Designing a minibinder for Lactococcus Spx

How does a small protein grip a surface that mixes greasy side chains with acidic and polar ones? This site on the regulatory protein Spx from Lactococcus poses that problem: burying hydrocarbon is rewarding, but polar groups that lose their water need new partners.

Target sequence: MIKLYTAAANSSSQKVRKWLMDHHLEFQEINLTKDTLTKEEVLAIFSLTEEGSDDIITRRGKAIQNLKEDFYSLTIQELIQAIVDNPLLLRQPLIIDSSHLQVGYHEEDIRKFLPREVRKVMIEDFAKKRKF

Starting binder, 75 residues: SLLDRGYTIKEIYNMKNGRAIMRLKPYREWALLEKEEAEKLIKGREEGREEEVYKLVKKIILTPEEVLKVLDEDQ

Predicted structure:
Amino acid sequence: MIKLYTAAANSSSQKVRKWLMDHHLEFQEINLTKDTLTKEEVLAIFSLTEEGSDDIITRRGKAIQNLKEDFYSLTIQELIQAIVDNPLLLRQPLIIDSSHLQVGYHEEDIRKFLPREVRKVMIEDFAKKRKF
Amino acid sequence: SLLDRGYTIKEIYNMKNGRAIMRLKPYREWALLEKEEAEKLIKGREEGREEEVYKLVKKIILTPEEVLKVLDEDQ
């Protein structure tokens, strides 16, 4: 199941949503201004990062500015709880599934969320057309 | 050592009781450091002894589910 984390309407979030809908992919949209996150959810997101918290914690806005002096002193329990208390600390849009994480809209990279079988068929069709 | 096995340290997080947990390559793996090990590792990194730091870590590599359990028990 793909999860799409969004907050404010912006062009990147709209592009991601449109792309998922155009490809008929099932996804759950999570509104960071309204929905609650669990500690399990937050840790799962951390586990999917390439470089840790820098991948997913916003560099801008009041949420990070309010925590800036304390950020590097937080225990991981405190950091997880801070995100649970204020999900806007997360960068948006955030797209995850069981194996992948992406921040923002990236036309080529987002294809990693296509089912493995769909990607295989597309590659085979492309190869056949190239022969001609 | 962890370095010989191809692990790299991604990020280190402090825990409430002076222990630490750190993300390792390969993806989705974590290691738990007890208080003494965490103190030595942080000091070694500040002093630029990165290679020696990898030798200090002889740790259990945890799944995300195990990490949450360890963090909950750290209360």

All structures and binding effects here are model predictions, and experiments might show otherwise. Each candidate is compared with the parent, the best design so far.

Candidate 1. A quick check on Y27L+L68I: gain, loss, or wash? Prediction: a large loss. In the parent, binder Leu68, in helix 3, rests against target Lys39, Glu40 and Leu43, while the binder's loop residue Tyr27 has no lasting contact. Isoleucine branches nearer the backbone and may fit less well, but the candidate has no reliable placement, and this pair cannot separate the two effects.

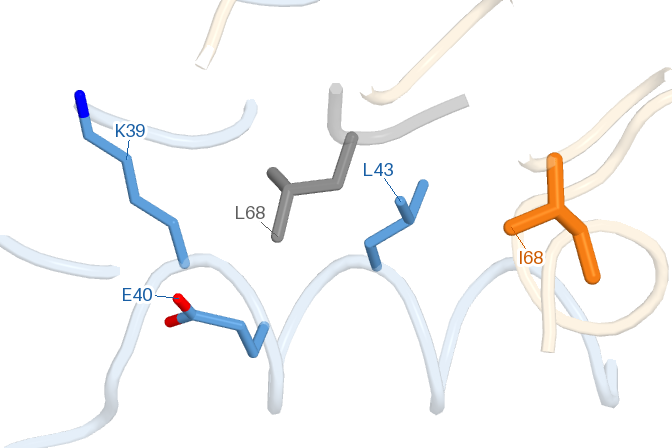
L68I overlaid on the parent's pose, with the old side chain gray, the new one orange, and target Lys39, Glu40 and Leu43 blue. These views use one predicted model apiece and draw its polar contacts as dashes; only those that persist from model to model count as bonds in the text.

Candidate 2. Compared with the parent, does the R23H version bind better? Prediction: no, binding declines sharply. From strand 2, binder Arg23 hydrogen-bonds to the backbone of target Thr49. Histidine is shorter and mostly uncharged, so it plausibly cannot reach that partner, though its position is uncertain.

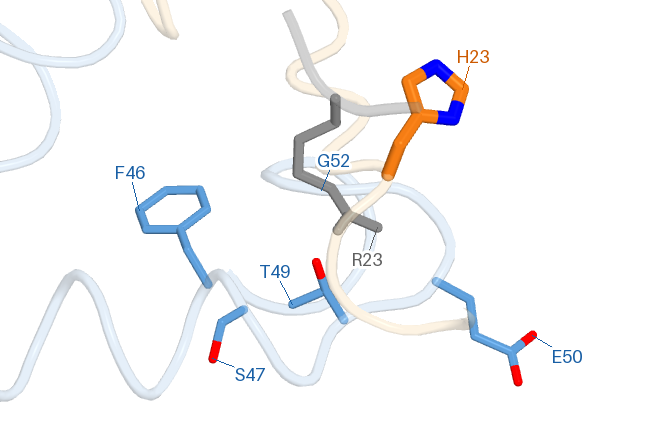
R23H with target Phe46, Ser47, Thr49, Glu50 and Gly52.

Candidate 3. Does the W30S variant lose affinity? Prediction: yes, a great deal. Binder Trp30, in strand 3, covers target Leu43, Phe46 and Ser47 and hydrogen-bonds to Ser47. Tiny serine probably leaves that patch uncovered, and no dependable complex emerges.

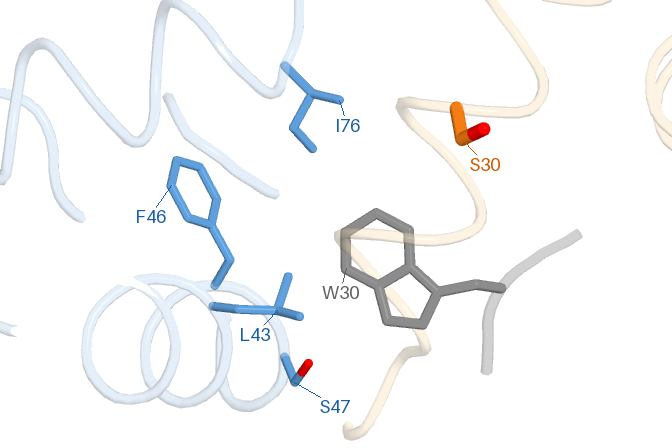
W30S overlaid on the parent's pose, with target Leu43, Phe46, Ser47 and Ile76.

Candidate 4. If we make M15F+L68F, do we lose affinity? Prediction: yes, it falls steeply. Binder Met15, in strand 1, only grazes target Thr75, Ile76 and Gln77, while Leu68 lies against target Leu43. Rigid rings might crowd either spot, but with the binding arrangement unresolved, neither mutation can be singled out.

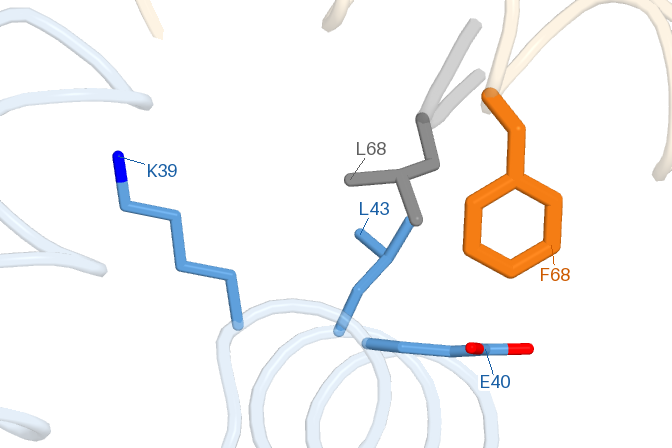
L68F with target Lys39, Glu40 and Leu43.

Candidate 5. Could you say whether W30L is favourable for binding? Prediction: no, strongly unfavourable. Leucine keeps the binder position hydrophobic, yet this candidate also fails to settle on the target. Together with serine, it suggests that target Leu43, Phe46 and Ser47 need tryptophan's broad ring, its hydrogen bond, or both.

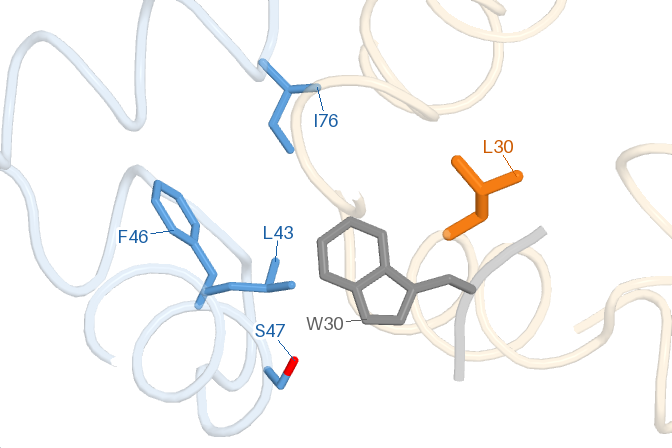
W30L overlaid on the parent's pose, with target Leu43, Phe46, Ser47 and Ile76.

Candidate 6. Rate K10N+E11N: helps, hurts, or neutral? Prediction: it hurts badly. In strand 1, binder Lys10 forms a salt bridge with target Glu51, and binder Glu11 hydrogen-bonds to the side chain and backbone of target Ser53. Asparagine is shorter than either and neutral. No convincing placement results, and either mutation could be responsible.

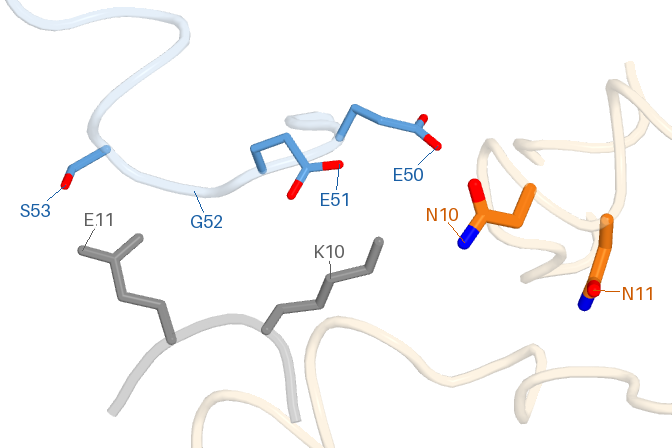
K10N+E11N overlaid on the parent's pose, with target Glu50, Glu51, Gly52 and Ser53.

Candidate 7. Is K16R a gain, a loss, or a wash? Prediction: a large loss. Binder Lys16 leans from a loop onto target Gln77. Arginine keeps the charge but has a wider, flatter tip. The complex becomes uncertain, and the old contact hardly explains so large an effect.

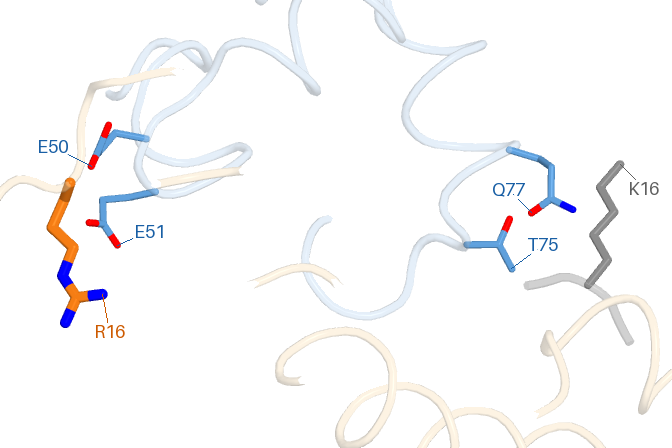
K16R overlaid on the parent's pose, with target Glu50, Glu51, Thr75 and Gln77.

Candidate 8. Does M15T+Q75H improve on the parent's binding? Prediction: no, it declines greatly. Binder Met15 skims target Thr75, Ile76 and Gln77, and binder Gln75, at the chain's end, only brushes target Gln77. The candidate finds no clear seat, which such light contacts do not account for.

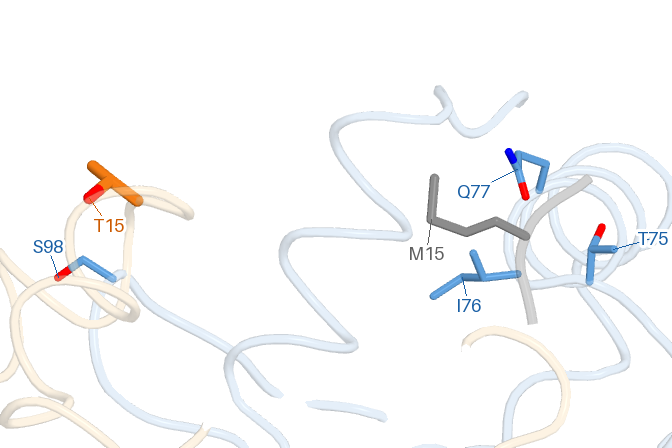
M15T overlaid on the parent's pose, with target Thr75, Ile76, Gln77 and Ser98.

Candidate 9. Does Y27L on its own lose affinity? Prediction: yes, heavily, and its placement is unreliable. Binder Tyr27 has no persistent target contact, so the interface offers no explanation; perhaps the ring supports its own loop. This mutation suffices for a loss like candidate 1's, leaving L68I unjudged.

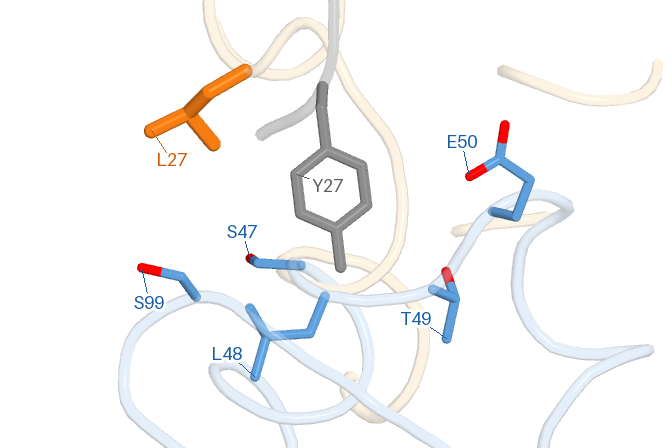
Y27L overlaid on the parent's pose, with target Ser47, Leu48, Thr49, Glu50 and Ser99.

Candidate 10. If we make I21M, does affinity drop? Prediction: yes, it plainly falls. Binder Ile21, in strand 2, nestles against target Ile76. Methionine is also hydrophobic, but more flexible and less inclined to form strands. That may loosen the fit, although its new contacts cannot be established.

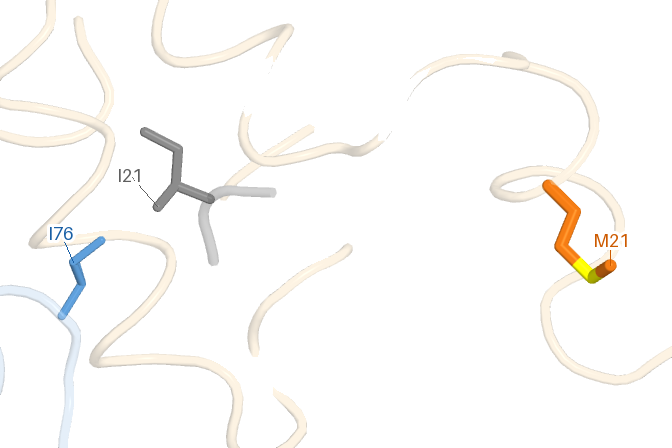
I21M overlaid on the parent's pose, with target Ile76.

Candidate 11. Would you call V67Y+L68R a favourable change? Prediction: no, very unfavourable. Binder Val67 and Leu68, neighbours in helix 3, both press on target Leu43. A bulky ring and a charged group probably suit that greasy spot poorly, and no trustworthy pose appears.

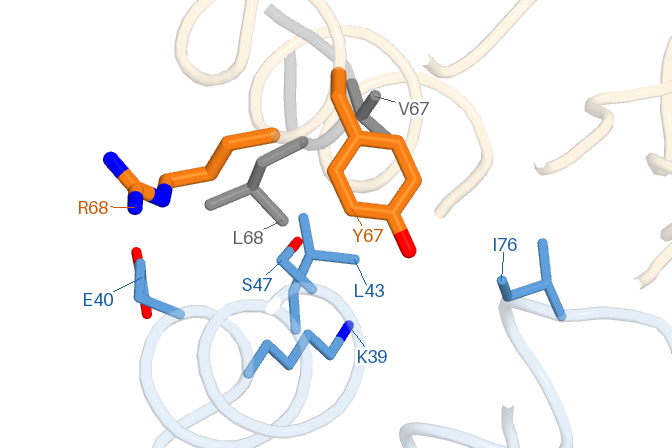
V67Y+L68R overlaid on the parent's pose, with target Lys39, Glu40, Leu43, Ser47 and Ile76.

Candidate 12. Rate L68R alone: helps, hurts, or neutral? Prediction: it clearly hurts. Arginine might pair with target Glu40, but it also brings positive charge near target Lys39 and gives up leucine's fit against target Leu43. Its pose remains in doubt. The decline is milder than candidate 11's, suggesting that V67Y adds harm there.

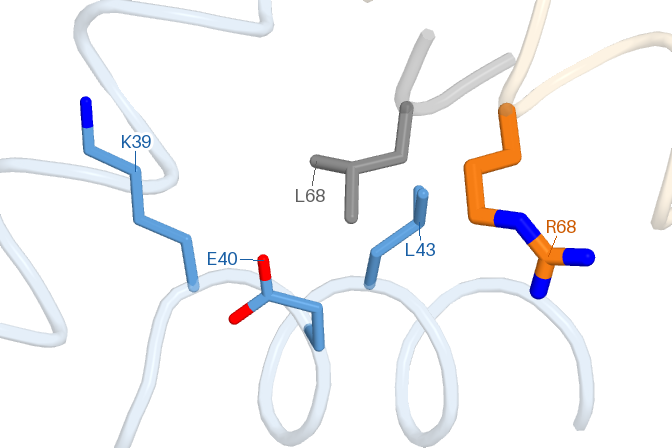
L68R with target Lys39, Glu40 and Leu43.

Candidate 13. A quick check on K10G: gain, loss, or wash? Prediction: a large gain. Binder Lys10's salt bridge with target Glu51 disappears, and glycine makes no lasting contact in its place, so contacts do not explain the improvement. Exposed salt bridges often contribute little, and glycine may let the strand settle differently. This casts suspicion on E11N in candidate 6, though asparagine at position 10 need not behave like glycine. K10G becomes the parent.

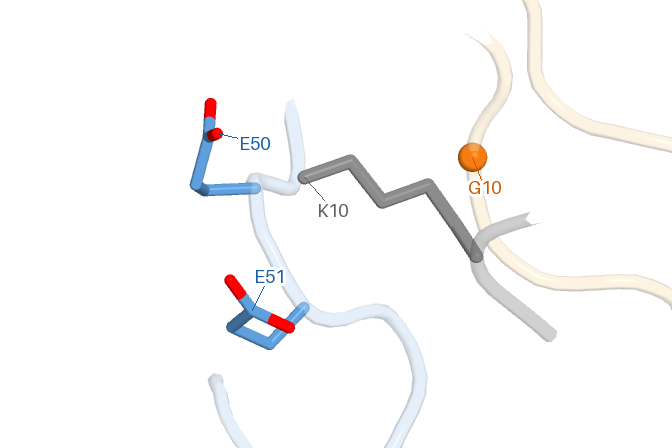
K10G with target Glu50 and Glu51.

Candidate 14. Compared with this parent, does N14V+L68F bind better? Prediction: no, binding plainly declines. Binder Val14, in strand 1, keeps asparagine's backbone-to-backbone hydrogen bond with target Ile76. Binder Phe68 still meets target Lys39, Glu40 and Leu43, and binder Leu71 now reaches Leu43 too. These contacts do not explain the decline, and neither mutation is isolated.

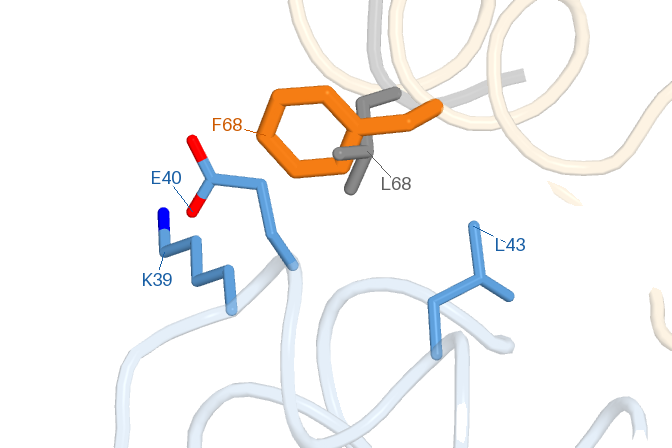
L68F beside target Lys39, Glu40 and Leu43.

Candidate 15. Does the N14I+L71N variant lose affinity? Prediction: yes, severely. Binder Ile14 lacks the backbone bond to target Ile76 and merely grazes target Thr75. In helix 3, polar Asn71 gives up leucine's packing against target Ile76 and Gln77. Binder Tyr13 also leaves target Phe46, and binder Lys25 loses its packing and salt bridge with target Glu50. Binder Lys16 gains a salt bridge with target Glu78, and binder Arg28 meets target Ser47, apparently without compensating. A weakened hold around Ile76 is a likely cause, but either mutation could drive it.

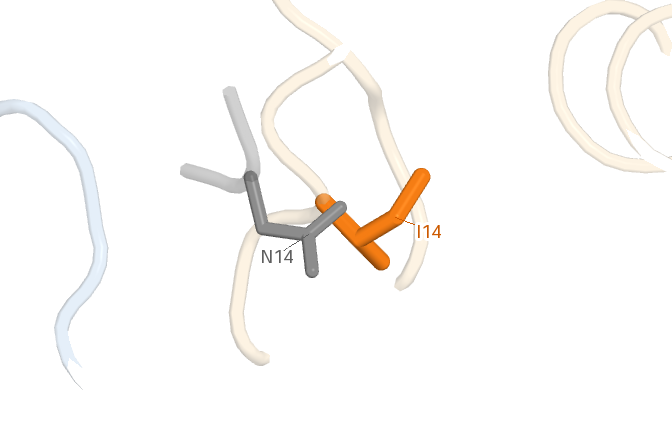
N14I, with no target residue close enough to be drawn.

Candidate 16. If we make T8I+P64E, do we lose affinity? Prediction: no, we make a clear gain. Binder position 8, in strand 1, has no stable target contact as either threonine or isoleucine. In helix 3, binder Pro64 only brushes target Leu43, whereas Glu64 lies along target Leu43, Ala44 and Ser47 and hydrogen-bonds to Ser47. Binder Arg28 also comes to rest on Ser47. Glutamate's hydrocarbon stem and polar tip seem suited to this mixed patch, but isoleucine might help by steadying the strand, so the credit cannot be divided. Both mutations are kept.

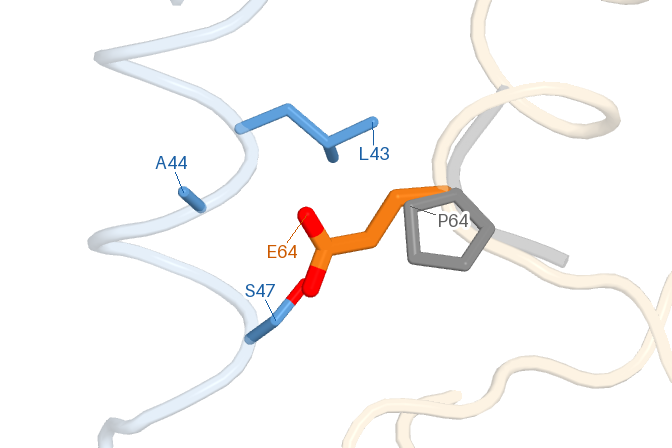
P64E with target Leu43, Ala44 and Ser47.

The best design overall carries T8I+K10G+P64E. It is predicted to bind far better than the starting design, and its interface is modelled with confidence.

Final binder: SLLDRGYIIGEIYNMKNGRAIMRLKPYREWALLEKEEAEKLIKGREEGREEEVYKLVKKIILTEEEVLKVLDEDQ

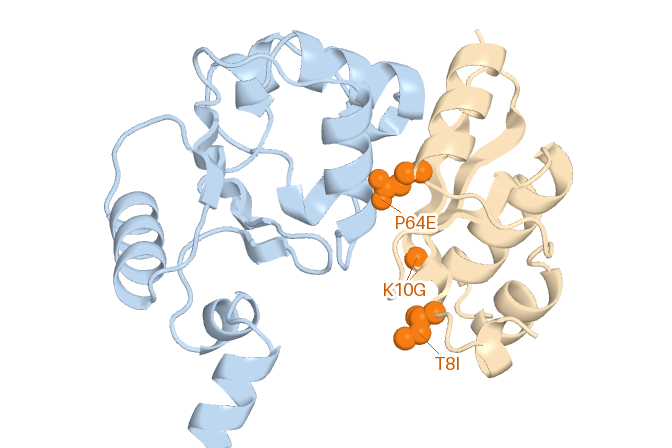
The final complex, with the target pale blue, the binder pale orange, and side chains that differ from the start as orange spheres.

So what does this target want? The predictions favor close hydrophobic cover over target Leu43, Phe46 and Ile76. On the binder, that means a broad tryptophan at 30, compact aliphatic Val67 and Leu68 against Leu43, Ile21 and Leu71 against Ile76, and aromatic Tyr13 spanning Phe46 and Ile76.

Around that core, the favored design supplies polar partners. Binder Trp30 and Glu64 hydrogen-bond to target Ser47, and binder Asp74 to target Gln77. Other bonds reach the target's backbone: long, basic Arg23 to Ser47 and Thr49, Lys25 to Glu50, Arg28 to Ser98, Tyr13 to Ser53, and the main chain of Asn14 to Ile76. Binder Glu11 now rests against target Gly52, and glycine is preferred at binder position 10 over a lysine paired with target Glu51.

The predictions argue against shrinking binder Trp30 or Arg23, placing arginine at 68, or trusting mild-looking swaps such as I21M and K16R. Even binder Tyr27, with no lasting target contact, is best left in place.